Mutating a minibinder against an Actinomyces EssD-like protein

The target is a type VII secretion system protein EssD-like domain-containing protein from Actinomyces, possibly just one domain of it.

Target sequence: MPNVTYTVDGTFHYTTDGAGRTVLVEADGFEVARWRRRSKRLQAQIGHLGGEGFNGGHLAAHEFGGPPEAINVAPMHRDVNLPVKGVDTFYKFEKKVRDDPGNYRDIRVEVRYADPGAASPTGSLEGLDPASRVPEKFRVKWKNSEGALDGKVFPNKAAADR

The starting design is a 91-residue minibinder: SPEKFNEFFSQSVVYNAQLAAILAAGGGGKTLSVDLNLKTDDYKKNAFDLAKEFKKFVKEAEKVVKDDPELQKQVAEVAKKFDKALDKFLQ

Computed backbone of the complex, before any changes:
């Protein structure tokens, strides 16, 4: 499958699929660095793709130096993107990373879609449903402080529907 | 502005994906690699860096598809769309 890889500031590595959707974000670690300005308009545009209950969520949080650009933003349900009581969310995962960065190294954020998003052999993206840009789930993998692999999955839907 | 740059960047991601698909269809490599150093608050520099990477890929694709008129047309069409997006950013 054709893809494009982006290395941003030597720190964040993004892989996009044949439809230009980000499917993987990689970093050695999420260290609190400089803050980047968020783009509220872009986040709203991307959240709109998911319909009700969705926001434009950052794949690498802005407090870790993640870029505000679309390559780092995906349609993300509020029960994944926000600190929802009693719900295991991507937001809470990032808080754990911030609170204990040595235990979360070589972080990979995999963005999974129900369809493969393959581009046609002629390079055309015509006919792809805009809703196909809404991820089905986010899978996060990392190495803990002992170097062991660990991971977590965040289904991209309301907690009640999980 | 950050909003105009983000719009341009989003468009460039789609056009890069289209070039990667054309390159693969022409028998080339399946992966294109973009290396960016995004300078804070210098959106013109960032846009020109994206354009430089894109033009590199267009030249690569043109070589791969030199004997395929349909793929040549597709490369030219994507390049035209990218130039239009860059012009819109610079306005």
């Amino acid at each position: 499958m054709p893809n494009v890889t982006y290395t941003v500031d030597g720190t964040f590595h993004y892989t996009t699929d044949g439809a230009g959707r980000t499917v993987l974000v990689e970093a050695d670690g999420f260290e609190v660095a400089r803050w980047r300005r968020r783009s509220k308009r872009l986040q709203a545009q991307i959240g709109h793709l998911g319909g009700e209950g969705f926001n434009g969520g950052h794949l690498a949080a802005h407090e870790f130096g993640g870029p505000p650009e679309a390559i780092n933003v995906a349609p993300m349900h509020r029960d994944v993107n926000l600190p929802v009581k009693g719900v295991d969310t991507f937001y809470k995962f990032e808080k754990k990373v911030r609170d204990d960065p040595g235990n979360y190294r070589d972080i990979r954020v995999e963005v999974r879609y129900a369809d493969p998003g393959a581009a046609s052999p002629t390079g055309s993206l015509e006919g792809l449903d805009p809703a196909s840009r809404v991820p089905e789930k986010f899978r996060v993998k990392w190495k803990n402080s002992e170097g062991a692999l660990d991971g977590k999955v965040f289904p991209n839907k309301a907690a009640a529907d999980r | 502005s950050p909003e105009k740059f983000n719009e341009f960047f989003s468009q460039s991601v789609v056009y890069n994906a289209q070039l990667a698909a054309i390159l693969a269809a022409g028998g080339g490599g399946k992966t294109l690699s973009v290396d960016l150093n995004l300078k804070t608050d210098d959106y013109k520099k960032n846009a020109f860096d994206l354009a430089k990477e894109f033009k590199k890929f267009v030249k690569e694709a043109e070589k791969v598809v030199k004997d395929d008129p349909e793929l040549q047309k597709q490369v030219a069409e994507v390049a035209k769309k990218f130039d239009k997006a860059l012009d819109k950013f610079l306005q």

The site combines the target's N-terminal strand with nearby loops and helices. At the start, the binder's strand 1 pairs with the target backbone from Asn3 to Asp9, while its helix 1 lies across target residues including Tyr6, Glu69, Ile71 and Leu125. All structures and binding outcomes here are computed, not measured. Each design is compared with the baseline, the best design so far, and mutations always refer to the binder.

1. Does L36I improve complementarity with the target? Result: No, predicted binding is about unchanged. Ile36, in strand 1, makes the same backbone hydrogen bonds to target Thr7 and Asp9 as leucine, as one might expect of bonds that involve no side chain. Elsewhere, binder Ala25 and Gln74 lose touch with target Pro121 and Thr122, at no evident net cost. The starting design remains the baseline.

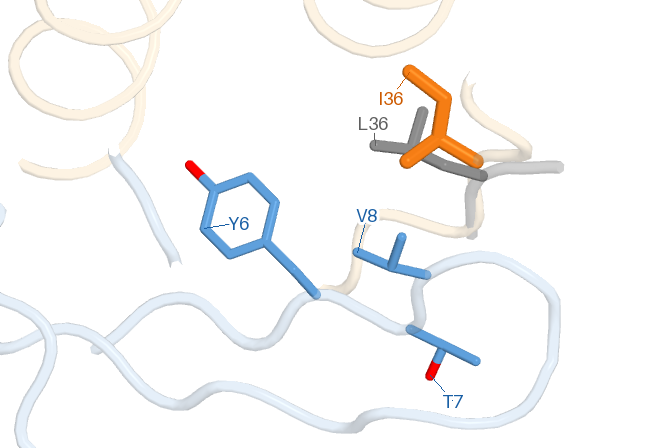
L36I beside target Tyr6, Thr7 and Val8, with the old side chain in gray, the new one in orange and target residues in blue. Throughout, dashed lines are the polar contacts of just the one model drawn; only those that persist from model to model count as bonds in the text.

2. Would the V14L/D35T variant outcompete the baseline for the target? Result: Yes, the prediction suggests it would. In helix 1, Leu14 rests against target Leu125 as valine does, and in strand 1, Thr35 only grazes target Thr7, like the aspartate it replaces. The contacts do not explain the gain. Leucine generally suits helices and threonine suits strands, so either might steady the fold. Both mutations enter the baseline.

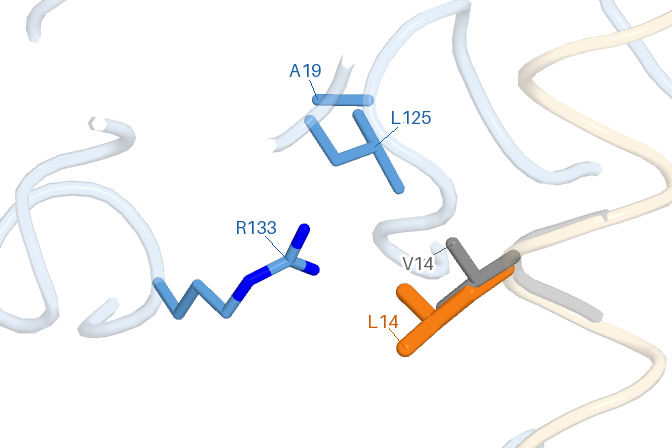
V14L near target Ala19, Leu125 and Arg133.

3. Should A24G/S33A be avoided? Result: Yes, predicted binding drops. Ala24 in helix 1 touches target Pro2, and glycine gives up that contact. Ser33 in strand 1 hydrogen-bonds to target Thr5, which alanine, lacking a hydroxyl, merely brushes. Binder Thr31 gains a contact with that threonine, apparently too little to compensate. Either mutation could be responsible, and neither is kept.

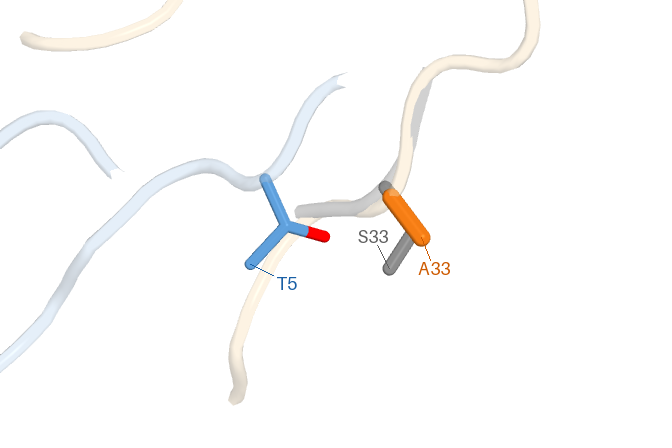
S33A opposite target Thr5.

4. Does N16D/L32Y/Q74N leave binding better or worse than the baseline? Result: Neither; predicted binding is about equal. Asp16 in helix 1 preserves the asparagine's contact with target Val4 and its hydrogen bond to target Tyr6. Tyr32 in strand 1 loses the leucine's packing against that valine but stays paired with the target backbone at Asn3 and Thr5. Position 74, in helix 3, hardly reaches target Thr122 either way. The baseline stands.

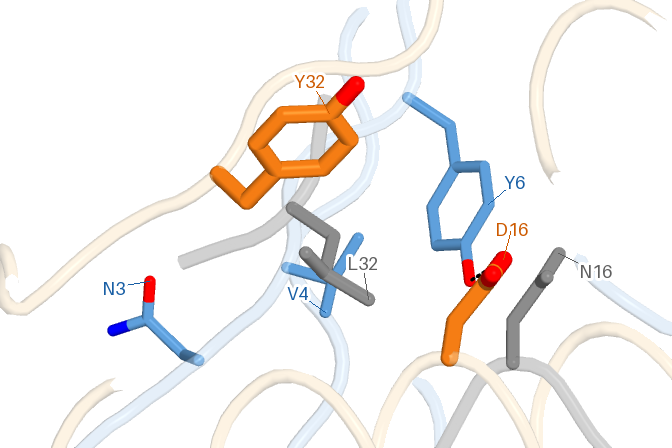
L32Y and N16D around target Asn3, Val4 and Tyr6.

5. With A21R/L36I/D68S, does the binder become less sticky toward the target? Result: No, it is predicted to become stickier. Ala21 in helix 1 only skims the target, whereas arginine lies against target Pro2 and Gly18 and hydrogen-bonds to target Ser120. A long side chain with a polar tip seems well suited to spanning these loops. Ile36 now adds packing against target Val8, and binder Val13 gains target Tyr6, while loop position 68 stays out of contact. Since L36I alone was neutral, arginine is the leading suspect, though it is not isolated here. All three are carried forward.

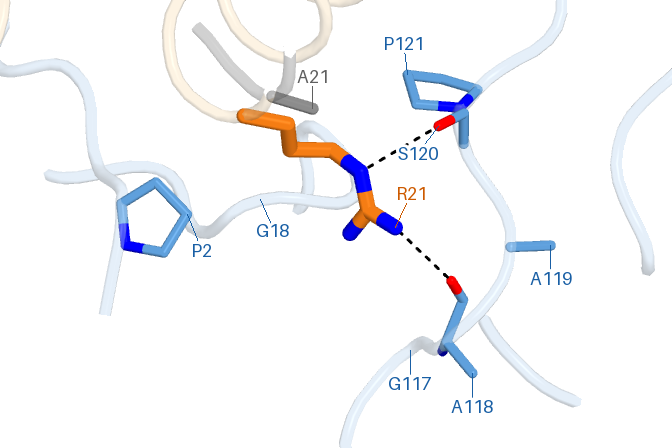
A21R among target Pro2, Gly18, Ala119, Ser120 and Pro121.

6. Is K81D expected to increase affinity for the target? Result: No, essentially no change is expected. Position 81 sits in helix 3 and has no lasting target contact as lysine or aspartate, which probably explains why reversing its charge matters so little. A new contact between binder Glu3 and target Arg41 brings no clear benefit. The baseline keeps lysine.

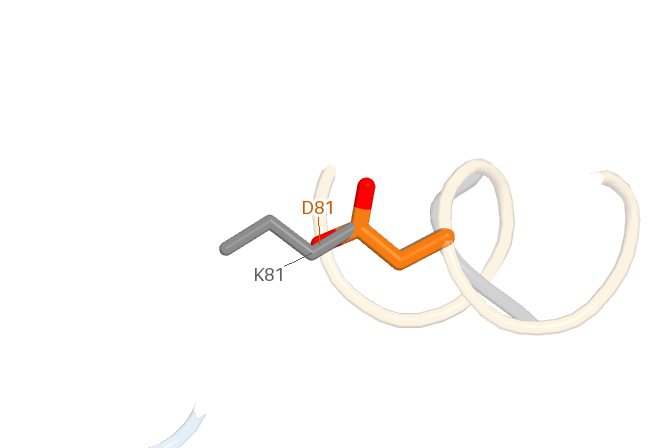
K81D, with no target residue close enough to be drawn.

7. Does P2Q make the interface more complementary? Result: No, modelled binding stays about the same. Binder Pro2, at the start of helix 1, has no consistent contact in this baseline. Glutamine reaches out to hydrogen-bond with the backbone of target Arg37 and touch target Ser39. Other contacts appear too, but binder Phe9 loses its packing against target Tyr6, so gains and losses may cancel. The mutation is set aside.

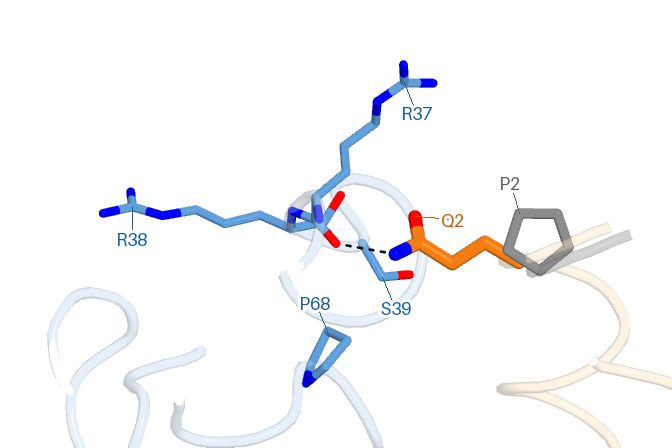
P2Q near target Arg37, Ser39 and Pro68.

8. Would the R21L variant outcompete the baseline? Result: No, it is predicted to lose. Leucine at this helix 1 position still covers target Pro2 and Gly18, but it cannot make the arginine's hydrogen bond to target Ser120. Binder Lys39 also lets go of target Asp9. This single mutation suggests that nonpolar contact is only part of what position 21 supplies, and that the polar, positively charged tip matters. Arginine stays.

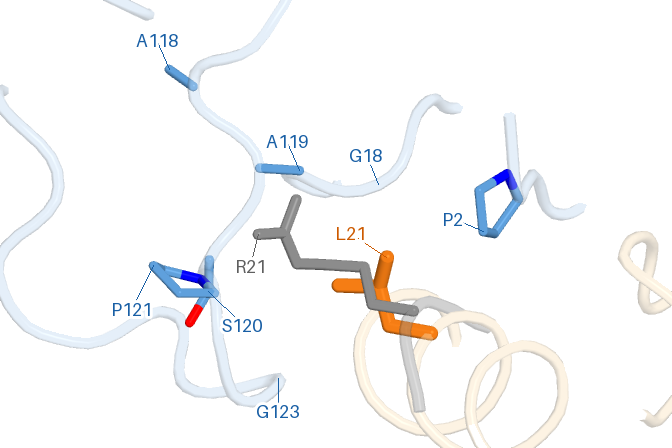
R21L near target Pro2, Gly18 and Ser120.

9. Should F9H/Q18S/L38F be avoided? Result: Yes, predicted binding drops sharply. In helix 1, Phe9 lies against target Tyr6, Glu69 and Ile71, and the smaller, more polar histidine loses the tyrosine, as does binder Val13. Ser18 trades the glutamine's packing and hydrogen bond at target Pro121 for a bond to the backbone of target Gly123. In the loop after strand 1, Phe38 gains target Glu69 but loses a backbone hydrogen bond to target Arg36, and binder Lys39 parts from target Asp9. Poorer burial of the target's tyrosine is one plausible cause among several. None is kept.

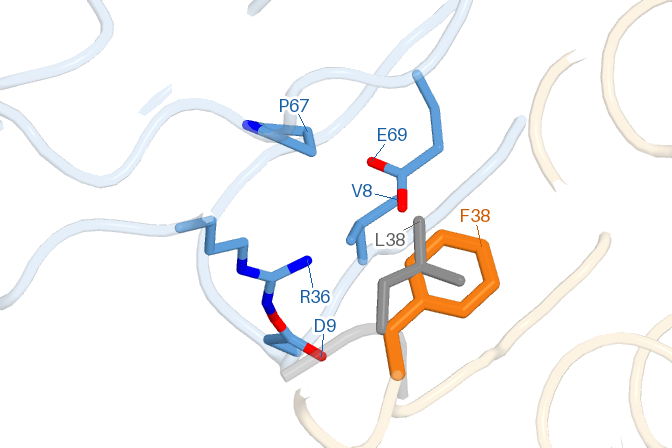
L38F among target Val8, Asp9, Arg36, Pro67 and Glu69.

10. Is binding better or worse with N6S? Result: Better, according to the prediction. In this baseline, Asn6 of helix 1 hydrogen-bonds to target Ser39, while the shorter serine bonds to target Glu69 instead. A hydroxyl is a good donor to a carboxylate, and the smaller side chain may let the surfaces settle closer. In keeping with that idea, binder Pro2 now touches target Arg37 and binder Leu38 touches target Pro67. N6S joins the baseline.

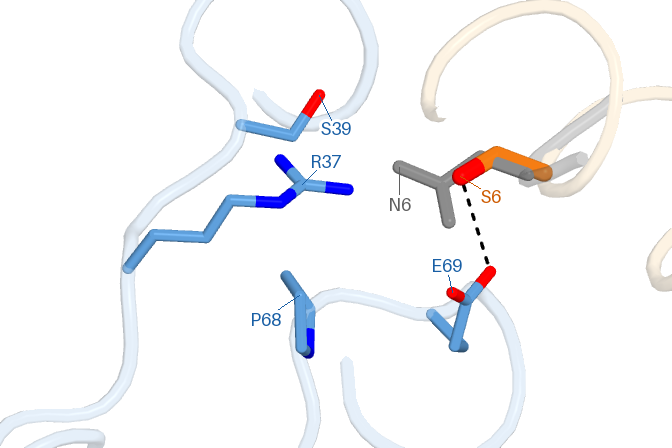
N6S near target Arg37, Ser39 and Glu69.

11. Does F9Y/N37K/K39R make the binder less sticky? Result: Yes, far less sticky in the prediction. The variant cannot be placed reliably on the target, so its contacts are unknown. In the baseline, Phe9 of helix 1 nestles against target Tyr6, Glu69 and Ile71, where an added hydroxyl might be hard to fit. In the loop, Asn37 just grazes target Asp9, while Lys39 lies against it and bonds to it through the backbone. Any of the three mutations could be at fault, and the baseline is retained.

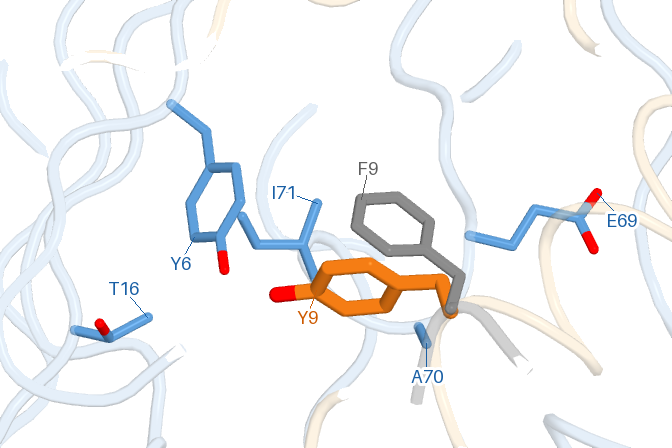
F9Y beside target Tyr6, Glu69 and Ile71.

12. Is L14M expected to raise affinity? Result: No, it is expected to stay about level. In this baseline, Leu14 of helix 1 only lightly touches target Ala19, Gly20, Leu125 and Arg133. The flexible methionine reaches target Ser120 and Gly123, yet the added contact brings no clear gain. The position seems to accept either nonpolar side chain, and leucine remains.

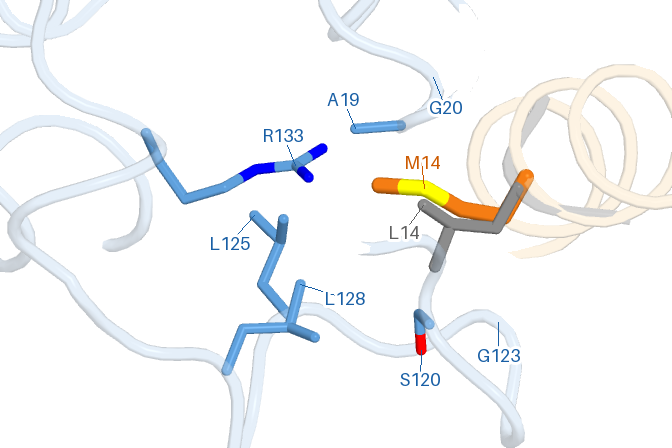
L14M near target Ser120, Gly123, Leu125 and Arg133.

13. Does R21E/I36F improve the fit to the target? Result: No, predicted binding is far worse. Glu21 in helix 1 still touches target Pro2 and Gly18, but loses target Ala119 and the arginine's hydrogen bond to the backbone of that glycine. A carboxylate cannot donate to a backbone carbonyl and may be repelled by it. Phe36 in strand 1 keeps both the pairing and the contact with target Val8. The contacts thus point to position 21, in line with R21L, though the bulky phenylalanine could also strain the binder. Both are discarded.

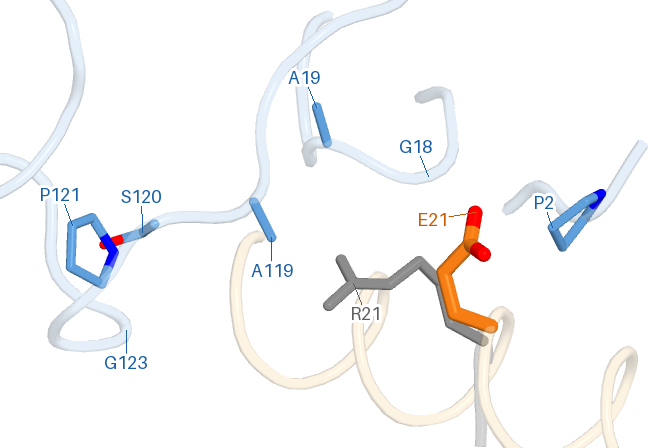
R21E near target Pro2, Gly18, Ala119 and Ser120.

14. Would the K30S/K81D variant outcompete the baseline? Result: Yes, it is predicted to win. Lys30, in the loop before strand 1, leans against target Met1. Serine instead hydrogen-bonds to that residue's backbone and keeps the backbone pairing with target Asn3, perhaps securing the end of the sheet. Binder Ala20 also gains contact with target Pro2. Asp81 in helix 3 still has no lasting contact and was neutral alone on an earlier baseline, making K30S the likelier contributor. Both are carried forward.

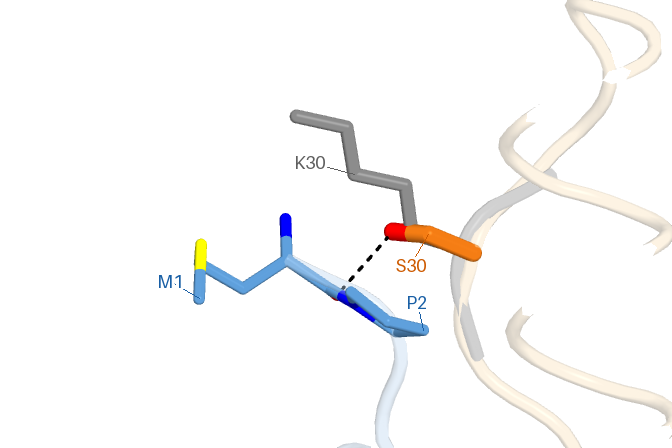
K30S beside target Met1 and Pro2.

15. Should L14V/A20L/L32R be avoided? Result: Yes, modelled binding falls steeply. Leu14 of helix 1 now fits against target Pro121, Gly123, Ser124 and Leu125, whereas valine scarcely reaches the last of these. Leu20, in the same helix, extends the alanine's contact with target Pro2 to Asn3 and Val4. Arg32 in strand 1 stays paired but loses target Val4. Binder Asn16 loses target Val4 and Tyr6, and binder Ser30 loses its bond to target Met1. Because Tyr32 gave up the valine contact in a neutral design, that loss alone is an unlikely explanation; crowding by Leu20 or the new charge may disturb the region. The baseline holds.

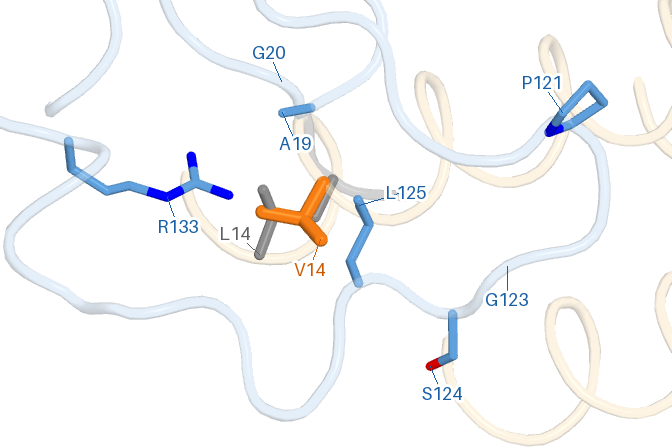
L14V near target Pro121, Gly123, Ser124 and Leu125.

16. Does P2Q/Q18A leave binding better or worse? Result: Neither; the predictions are about equal. At the start of helix 1, glutamine exchanges the proline's contacts with target Arg37 for packing against target Pro68 and a hydrogen bond to target Glu69. Farther along, Ala18 gives up the glutamine's contact with target Thr122, which binder Tyr15 picks up, and binder Thr31 bonds to target Asn3. These look like even trades, and neither mutation is adopted.

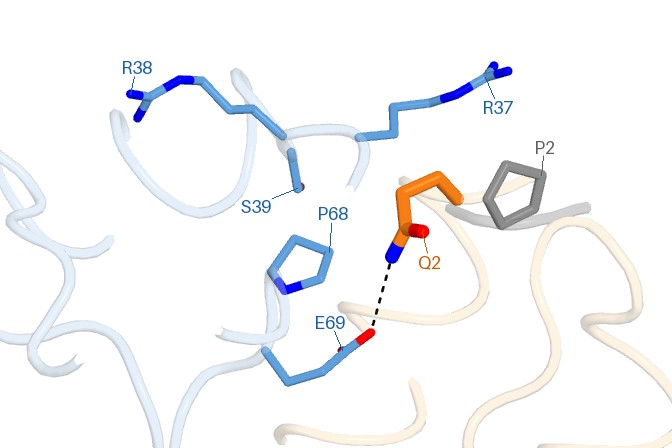
P2Q near target Arg37, Pro68 and Glu69.

17. With Q18A/L32I, does the binder become less sticky? Result: No, it is predicted to be about equally sticky. Ala18 in helix 1 again loses target Thr122, suggesting that this contact is dispensable. Ile32 in strand 1 preserves the pairing and the nonpolar contact with target Val4, while losing an additional hydrogen bond to target Thr5. Binder Ala17 and Thr31 gain target Gly18 and Asn3, respectively, and binder Val13 loses target Tyr6. The baseline is unchanged.

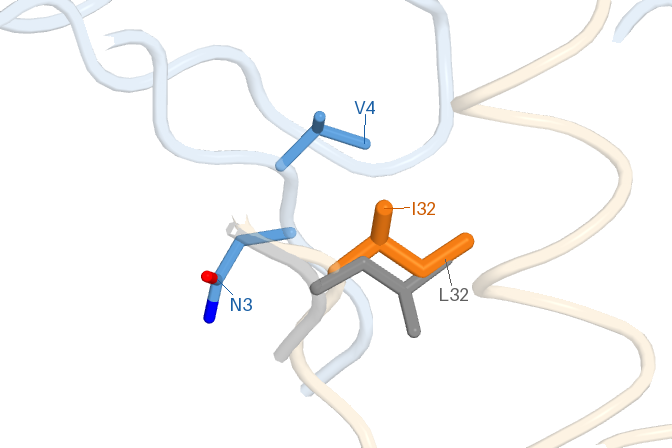
L32I beside target Asn3 and Val4.

The best overall is design 14, which carries N6S/V14L/A21R/K30S/D35T/L36I/D68S/K81D. It is predicted to bind far better than the starting design, with a confidently modelled interface.

Final sequence: SPEKFSEFFSQSVLYNAQLARILAAGGGGSTLSVTINLKTDDYKKNAFDLAKEFKKFVKEAEKVVKDSPELQKQVAEVAKDFDKALDKFLQ

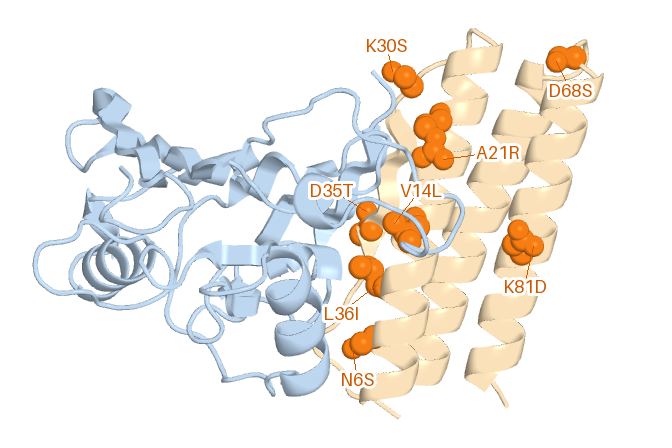
The final complex, with the target in pale blue, the binder in pale orange and side chains that differ from the start as orange spheres.

What does this target want from a binder? The predictions favor a strand that pairs with the target from Asn3 to Asp9, using the backbone of binder positions 30, 32, 34 and 36. Nonpolar side chains at binder positions 32, 34, 36 and 38 cover target Val4, Tyr6 and Val8, while binder Ser33 bonds to target Thr5 and binder Lys39 meets target Asp9. A small hydroxyl side chain appears useful at position 30, beside the target's N-terminus.

Along helix 1, the predictions favor serine at position 6, facing target Glu69, and arginine at 21, where it can both pack and donate hydrogen bonds to the target's loops. The best design also keeps Phe9 and Val13 over target Tyr6 and Ile71, with Asn16 bonding to that tyrosine. Leucine or methionine serves at position 14, while positions 2, 18 and 81 tolerate the substitutions tried.

The clearest thing to avoid is losing the arginine at 21. The predictions also argue against more polar rings at position 9, stripping back positions 24 and 33, and combining bulk at 20 with charge at 32, though each was tried only in combination and the blame is uncertain. Extra contacts alone do not reliably improve predicted binding.